Shaping a minibinder against a Streptomyces DUF4326 protein

A protein surface that mixes aromatic rings, aliphatic side chains and charged groups poses a problem of balance. A binder must displace water from the nonpolar parts while leaving each polar group a partner or access to solvent. The target here, a DUF4326 domain-containing protein from Streptomyces, presents such a surface to a 72-residue minibinder. All structures and binding effects below come from computation rather than measurement.

Target sequence: MLASEPPARPSPPRRIQRRRTKGWRAPARARYVGRGTRWGNPWVVVQTRAGWAVNWVGEGSPSPEWTASTDNQRAAHVMAVGLYREFAERTVGFATRARVELAGRDLMCWCPPEVPCHVDVLLELASKTGEEA

Starting binder: QASMKEELKEFQERVLRNFVENPGPAARAEFREAVREFTEKFADEFQNWWLSRARRADRDDDDDDDDDDDDQ

Predicted complex (target, then binder):
């Protein structure tokens, strides 16, 4: 009788870095939400002559005049994620759609875990059920 | 009627410079407010892009937006 196991609690969905190294496999049921998908971040961090900048994916290459902090690639990622977060929070239906499609799934993109990434925004939105305070 | 691309250029030069040169709580607050204002001004462009990708994802045949199998 005492050998019964309680139901396993599901682990919270997590951010997964997709990799190209030998032997790496995506976890089962992980969802790729990076570039090319509807969930990708259209604010793209690009390298310029002066360093790093944020560009809009639908507008082509950045102007050569664009400057960013010189070697501060992280700041460009913070800006790209900030723009994504504000859009996600302001766009009617975005959070609801994220919950419907992404809730309960690990979310995957190419970004290393120490780099700010739009996946963190999606994880936050998809985990909200509307009853948390 | 400046395009979003032109305004993005000016916006990020201002915002990234301030954020990098003067890190701290005030710079983070200014960054957040500036991002909010920019996003509010161009919310329609982003929403239209997002909706257009939803329409392409509903098609049965693949489109030219598909991931390239993601092996670079």
């Amino acid at each position: 009788m005492l050998a019964s196991e309680p139901p396993a609690r599901p682990s919270p969905p997590r951010r997964i870095q997709r990799r190209r190294t030998k032997g790496w496999r995506a976890p089962a049921r992980a969802r790729y939400v990076g570039r090319g998908t509807r969930w990708g971040n259209p604010w793209v961090v690009v390298q310029t002559r002066a360093g790093w900048a944020v560009n809009w994916v639908g507008e082509g290459s950045p102007s050569p005049e664009w400057t960013a902090s010189t070697d501060n690639q992280r700041a460009a990622h913070v800006m790209a994620v900030g723009l994504y977060r504000e859009f996600a929070e302001r766009t009617v239906g975005f959070a609801t759609r994220a919950r419907v499609e992404l809730a309960g799934r690990d979310l995957m993109c190419w970004c290393p875990p120490e780099v700010p990434c739009h996946v963190d925004v999606l994880l936050e939105l998809a985990s909200k059920t509307g009853e948390e305070a | 009627q400046a395009s979003m691309k032109e305004e993005l250029k000016e916006f990020q030069e201002r915002v990234l410079r301030n954020f990098v040169e003067n890190p701290g709580p005030a710079a983070r607050a200014e960054f957040r407010e500036a991002v909010r204002e920019f996003t509010e001004k161009f919310a329609d462009e982003f929403q239209n892009w997002w909706l257009s990708r939803a329409r392409r994802a509903d098609r049965d045949d693949d489109d030219d937006d598909d991931d390239d199998d993601d092996d670079q």

The binder lays two helices across the site and ends in an acidic tail. Its first helix runs past target Trp43, Trp56 and Met79, and its second past target Leu83, Phe87 and Arg90. Each design modifies the running best, initially this starting binder, and is judged against it. Replaced residues always belong to the binder, and the residues they touch belong to the target.

The first design combines Met4Val, Phe46Leu and Trp50Leu. Met4 rests on target Trp43 and Trp56, Phe46 on Pro42 and Phe87, and Trp50 on a patch including Trp39, Phe94 and Arg97. Computed binding drops sharply, and no reliable pose emerges. Shrinking three nonpolar side chains together probably removes too much packing surface.

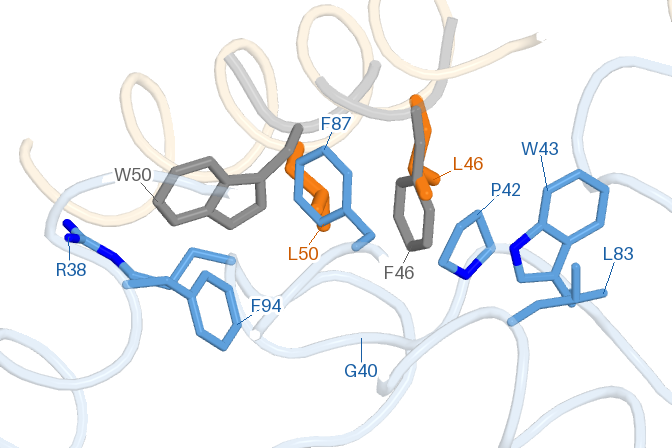
Trp50Leu and Phe46Leu near target Pro42, Phe87 and Phe94, with old side chains gray, new ones orange and target residues blue. Only one of the repeated predictions is pictured each time, with dashes for its possible hydrogen bonds; the discussion ignores those that don't recur across predictions.

Glu13Asp shortens a residue that grazes target Thr67, while Trp50Arg exchanges the indole beside Phe94 and Arg97. This design is predicted to bind far worse. In a shifted pose, Asp13 remains peripheral, and Arg50 keeps Phe94 but lies close to the positive Arg97. Lost packing and charge repulsion are plausible causes.

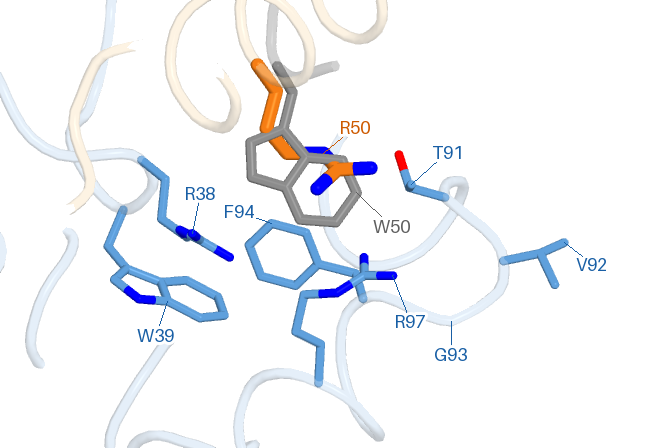
Trp50Arg beside target Trp39, Phe94 and Arg97.

Next come Lys5Phe, Leu8Phe and Asp70Leu. Lys5 hydrogen-bonds to the backbone of target Ser61, Leu8 touches Trp43, Asn55 and Trp66, and Asp70, in the tail, meets Trp110. Computed binding goes up, and all three enter the running best. Phe5 lies against Asn55, Trp56, Glu59 and Trp66, Phe8 reaches Trp43, Val54, Met79 and Leu83, and Leu70 meets Arg35. The rings probably bury more nonpolar surface, although no replacement is tested alone.

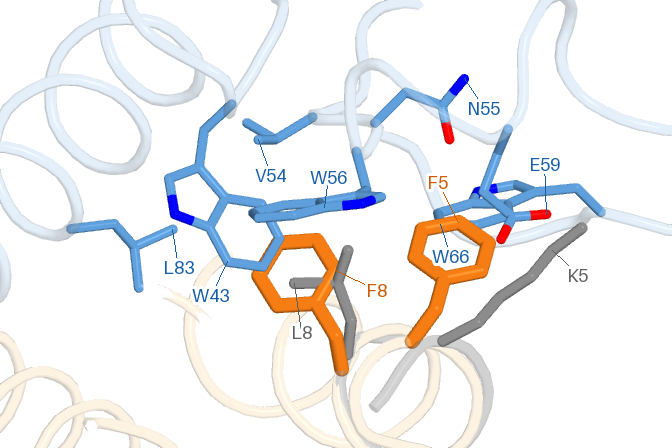
Leu8Phe and Lys5Phe among target Trp43, Val54, Trp56, Trp66 and Leu83.

On the second helix, Phe38Arg, Phe46Trp and Ala54Asp are tried together. Phe38 covers target Trp43 and Leu83, Phe46 now contacts Pro42, Phe87, Thr91 and Phe94, and Ala54 skims Arg38. The set is predicted to be very harmful. The binder shifts, with Arg38 moving to target Trp66 and Trp46 reaching Trp56 and Tyr84. Asp54 forms salt bridges with target Arg38 and Arg97 but approaches Glu101. The new ion pairs apparently cannot offset the disturbed packing.

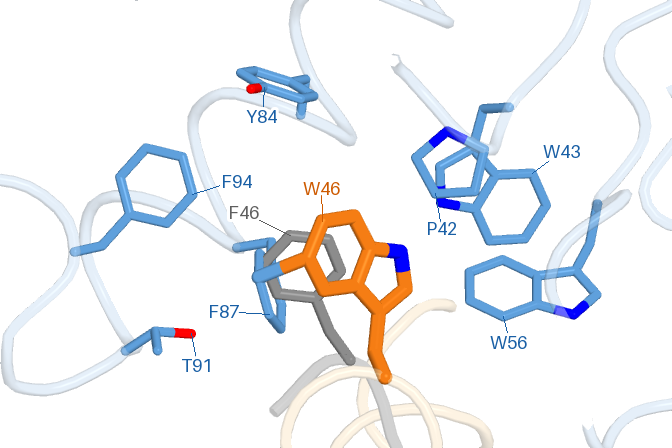
Phe46Trp near target Pro42, Trp56, Tyr84 and Phe87.

Leu16Glu changes a first-helix residue lying on target Thr70, Ala75 and Met79, while Asp68Asn and Asp71Glu alter tail residues with only glancing contacts. Predicted binding is much weaker. Glu16 merely brushes Ser69 and Met79, and neither tail residue gains a firm contact. The cost of dehydrating a carboxylate on a largely nonpolar patch is a likely reason.

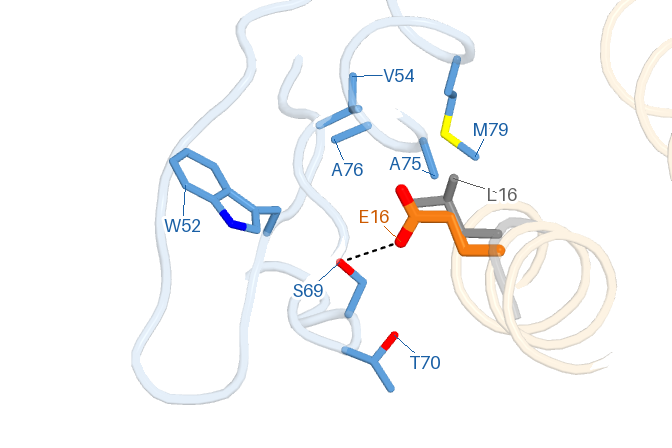
Leu16Glu beside target Thr70, Ala75 and Met79.

Another design carries Phe5Ala, Lys9Tyr and Phe11Arg. Phe5 sits against target Trp56 and Trp66, Lys9 against Trp66, and Phe11 against Met79. Computed binding falls steeply. Tyr9 hydrogen-bonds to the backbone of Glu65 and Trp66, but Ala5 touches only Glu65, Arg11 has no stable partner, and the displaced binder loses contacts with Trp43. The hydrogen bonds seem a poor exchange for the aromatic packing.

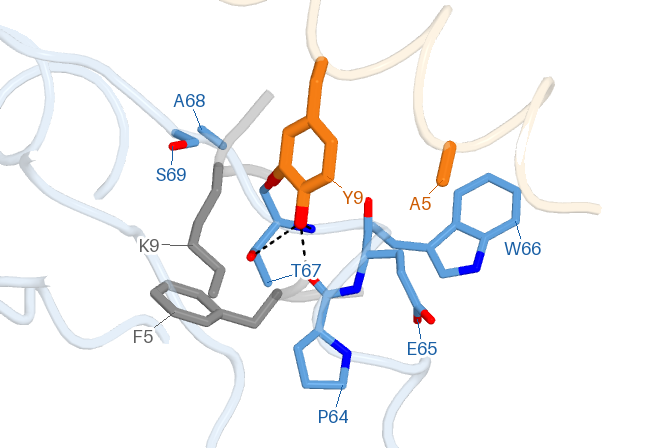
Lys9Tyr and Phe5Ala near target Glu65, Trp66 and Thr67, with the earlier binder superimposed on the new pose.

Phe38Val and Phe46Leu make aliphatic the rings over target Leu83 and Phe87, respectively, and Asp67Pro changes a tail residue grazing Arg18. The result is predicted to bind worse. Val38 still reaches Leu83, and Leu46 meets Trp43, Trp56 and Phe87, but the pose moves and binder Met4 leaves both tryptophans. Smaller side chains may require a repositioning that costs the first helix its fit.

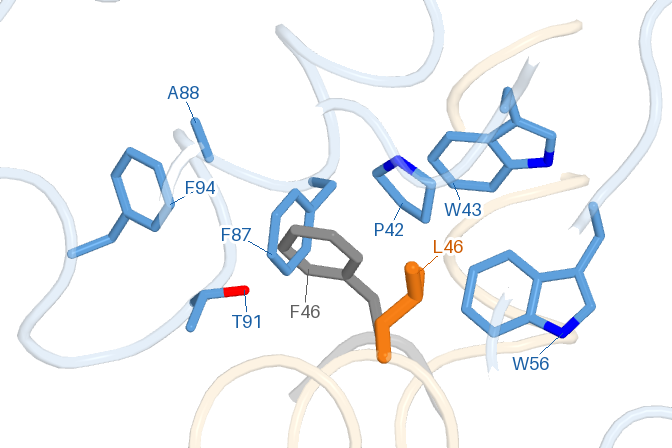
Phe46Leu among target Pro42, Trp43, Trp56 and Phe87.

Phe38Leu revisits the ring over target Trp43 and Leu83, alongside Glu40Lys and Ala57Val, whose original residues touch target Arg90 and Arg38, respectively. Computed binding goes far down, leaving no dependable pose. Losing the ring and placing lysine near an arginine could both contribute.

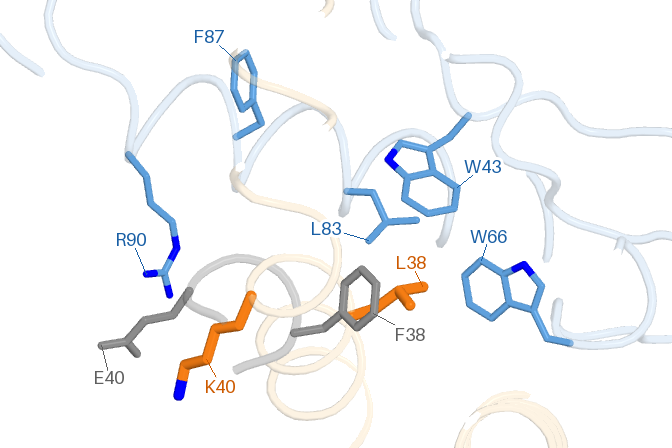
Phe38Leu and Glu40Lys with target Trp43, Leu83 and Arg90.

Phe8Met, Phe19Ile and Arg36Ile follow. Phe8 spans target Trp43, Val54, Met79 and Leu83, Phe19 covers Ala75 and Val78, and Arg36 touches Glu86 near Arg90. Together they are predicted to be harmful. In the altered pose, Met8 retains only Trp43, Ile19 keeps both partners, and Ile36 scarcely reaches Glu86. Methionine, like the original leucine, may span the patch at position 8 less well than phenylalanine.

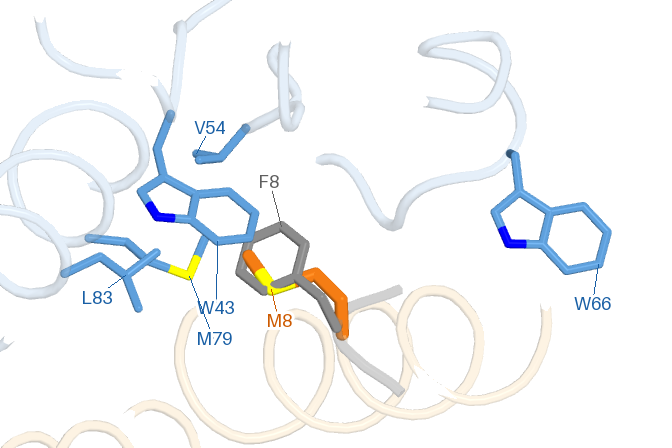
Phe8Met beside target Trp43, Val54, Met79 and Leu83.

Phe11Leu and Val15His change two neighbors of target Met79, and Thr39Val changes a residue against Leu83, Glu86 and Phe87. This combination is predicted to bind much worse. The binder moves, with Val39 meeting Phe87 and Arg90, Leu11 disengaged and His15 only skimming Met79. Poorer coverage of that methionine is a possible explanation.

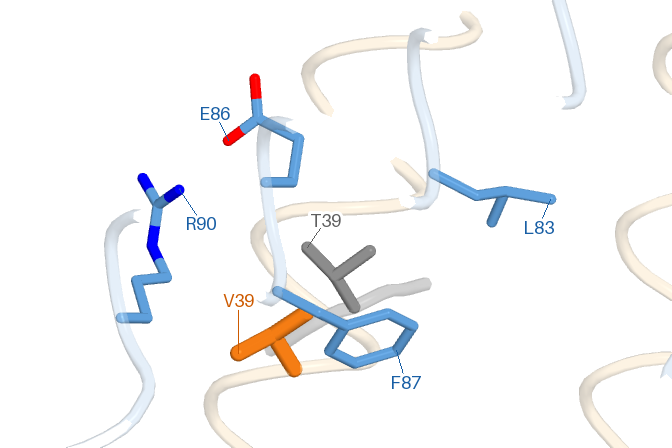
Thr39Val near target Leu83, Glu86, Phe87 and Arg90.

Thr39Ser trims the same threonine, while Phe46Tyr adds a hydroxyl to the ring on target Pro42, Phe87, Thr91 and Phe94. The pair is predicted to be helpful and joins the running best. Ser39 keeps Glu86 and Phe87 and hydrogen-bonds to Arg90, while Tyr46 lies against Pro42, Trp43, Trp56 and Phe87. Binder Gln47 also gains a hydrogen bond to the backbone of target Val92. Better polar pairing, a better seated ring or both could explain the gain.

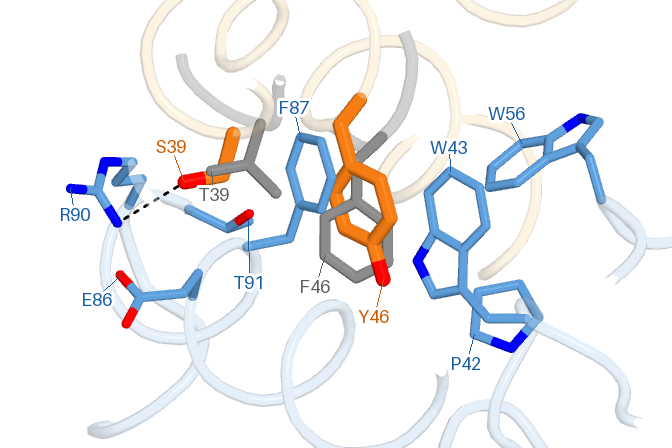
Phe46Tyr and Thr39Ser with target Trp43, Trp56, Phe87 and Arg90.

Met4Arg, Ser39Arg and Arg53Gln are then introduced. Met4 touches target Trp43, Trp56 and Phe87, Ser39 bonds to Arg90, and Arg53 bonds to the backbone of Thr37. Computed binding declines greatly, and the binder cannot be placed with confidence. Arginine probably fits poorly both in the aromatic cluster and beside Arg90.

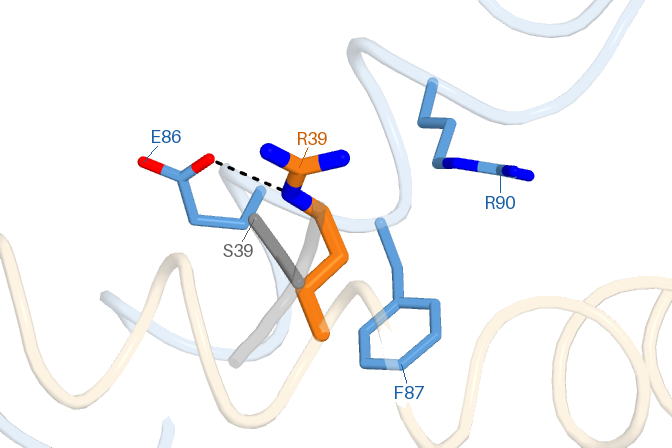
Ser39Arg beside target Glu86, Phe87 and Arg90.

In a design with Glu13Asp, Ala43Phe and Tyr46Asp, Glu13 starts with no stable partner, Ala43 abuts target Arg90, and Tyr46 occupies the aromatic cluster. The prediction is for far worse binding. Without a trustworthy pose, the reasons are conjectural, but aspartate offers charge where a ring packed, and Phe43 may crowd Arg90.

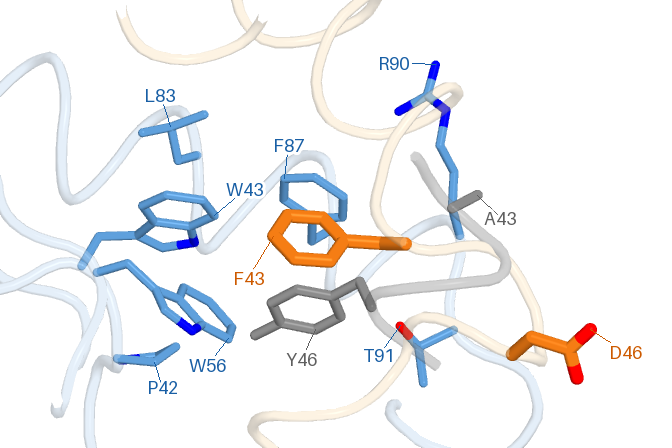
Tyr46Asp and Ala43Phe superimposed on the earlier pose, near target Trp43, Phe87 and Arg90.

Leu16Gln puts an amide where leucine covers target Ala75 and Met79, and Asp68Arg reverses a tail charge with no lasting contact. Computed binding goes down markedly. The pose shifts, Gln16 only grazes Ala68, and Arg68 stays free. Taken with the glutamate design, this suggests that polarity at position 16 is costly even without charge.

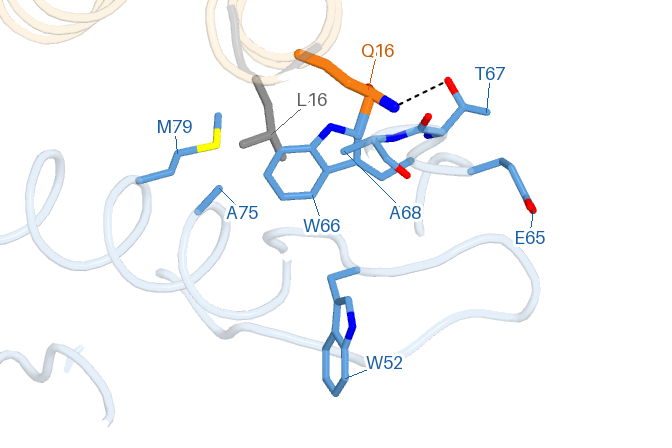
Leu16Gln near target Ala68, Ala75 and Met79.

Phe19Arg, Phe31Tyr and Val35Lys all face one target helix, where Phe19 touches Ala75, Phe31 touches Val78 and Met79, and Val35 touches Gly82, Leu83 and Glu86. They are predicted to be strongly harmful as a group, and no credible pose results. This mostly nonpolar face probably offers too little compensation for burying polar groups.

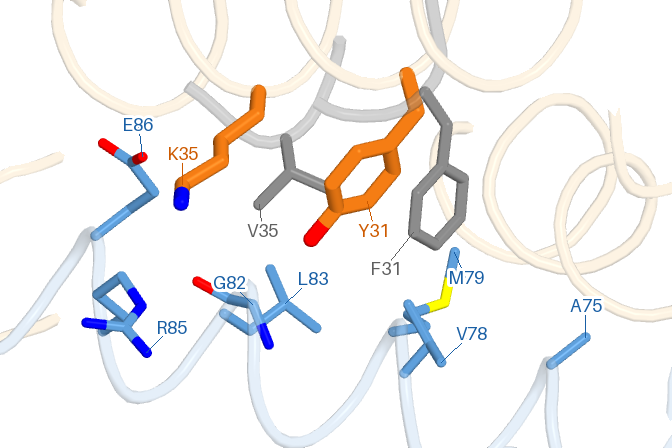
Val35Lys and Phe31Tyr superimposed on the earlier pose, along target Val78, Met79, Gly82 and Leu83.

Met4Phe, Gln12Lys and Phe42Asn come next. Met4 sits in the aromatic cluster, Phe42 on target Phe87, and Gln12 against Ala53, Val54 and Met79, with a hydrogen bond to the Val54 backbone. Modelled binding weakens greatly. In a changed pose, Phe4 keeps Trp43 and Trp56, Lys12 bonds to Asn55 instead, and Asn42 loses contact. Lysine, unlike glutamine, cannot accept a side-chain hydrogen bond, which may matter alongside the lost Phe42 ring.

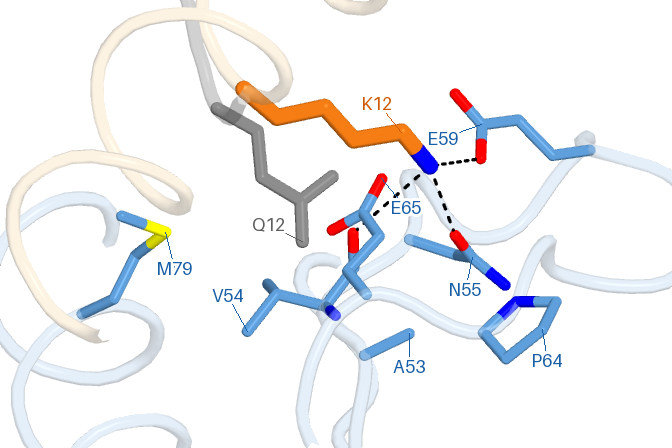
Gln12Lys near target Ala53, Val54, Asn55 and Glu65.

Leu16Phe and Phe31Met exchange two residues that share target Met79 and also touch Ala75 and Val78, respectively. The pair is predicted to be harmless, with binding about unchanged, and is not carried forward. Phe16 meets Ser69, Thr70, Ala76 and Met79, while Met31 keeps only Met79. Both positions may accept other nonpolar shapes, or a gain and a loss may cancel.

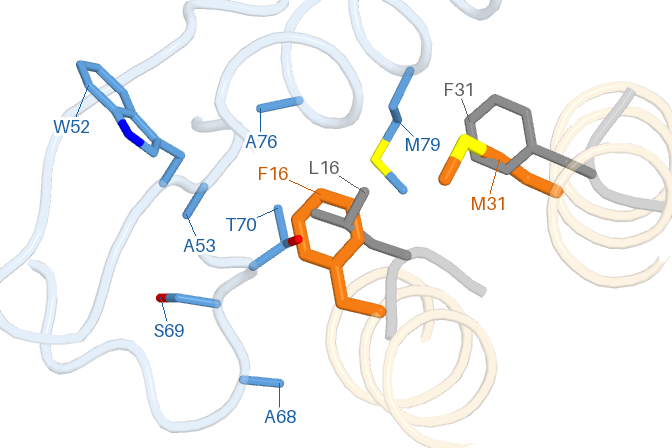
Leu16Phe and Phe31Met with target Thr70, Ala76 and Met79.

Phe31Tyr, Ala43Asp and Asp61His alter the ring on target Val78 and Met79, the alanine against Arg90, and an aspartate grazing target Arg38. Computed binding is far lower. Tyr31 hydrogen-bonds to the Val78 backbone but leaves Met79, Asp43 forms a salt bridge with Arg90, and His61 finds no partner. The pose shifts and binder Met4 leaves the aromatic cluster, so the polar gains may come at the expense of packing.

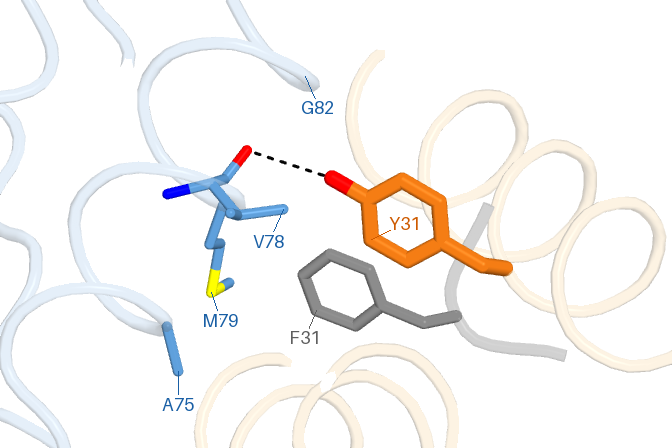
Phe31Tyr beside target Val78, Met79 and Gly82.

The best design overall carries Lys5Phe, Leu8Phe, Thr39Ser, Phe46Tyr and Asp70Leu. It is predicted to bind far better than the starting binder, and its interface is modelled with confidence.

Final binder: QASMFEEFKEFQERVLRNFVENPGPAARAEFREAVREFSEKFADEYQNWWLSRARRADRDDDDDDDDDDLDQ

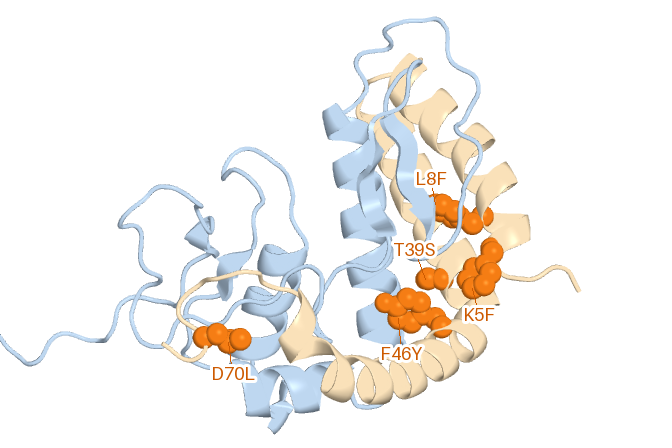
The final complex, with the target pale blue, the binder pale orange and side chains that differ from the start as orange spheres.

The predictions favor a binder that covers two adjoining nonpolar regions. The target's aromatic cluster of Trp43, Trp56 and Phe87 takes methionine at binder position 4 and rings at 5, 8, 38, 42 and 46, with Trp49 and Trp50 extending the cover to target Pro42 and Phe94. The target helix bearing Ala75, Met79 and Leu83 takes nonpolar side chains at binder positions 11, 15, 16, 19, 31 and 35, and Phe8 links the two regions. The favored polar contacts are specific: binder Gln12, Gln47 and Arg53 bond to the target backbone, Ser39 and Glu40 engage target Arg90, and Asp58 pairs with target Arg38.

Because replacements come in groups, preferences at single positions remain inferences. The predictions nevertheless argue against shrinking the central rings, putting charged or amide side chains in place of nonpolar ones, and adding positive charge near target Arg90 or Arg97. They favor new hydrogen bonds where the nonpolar packing of both helices stays largely in place.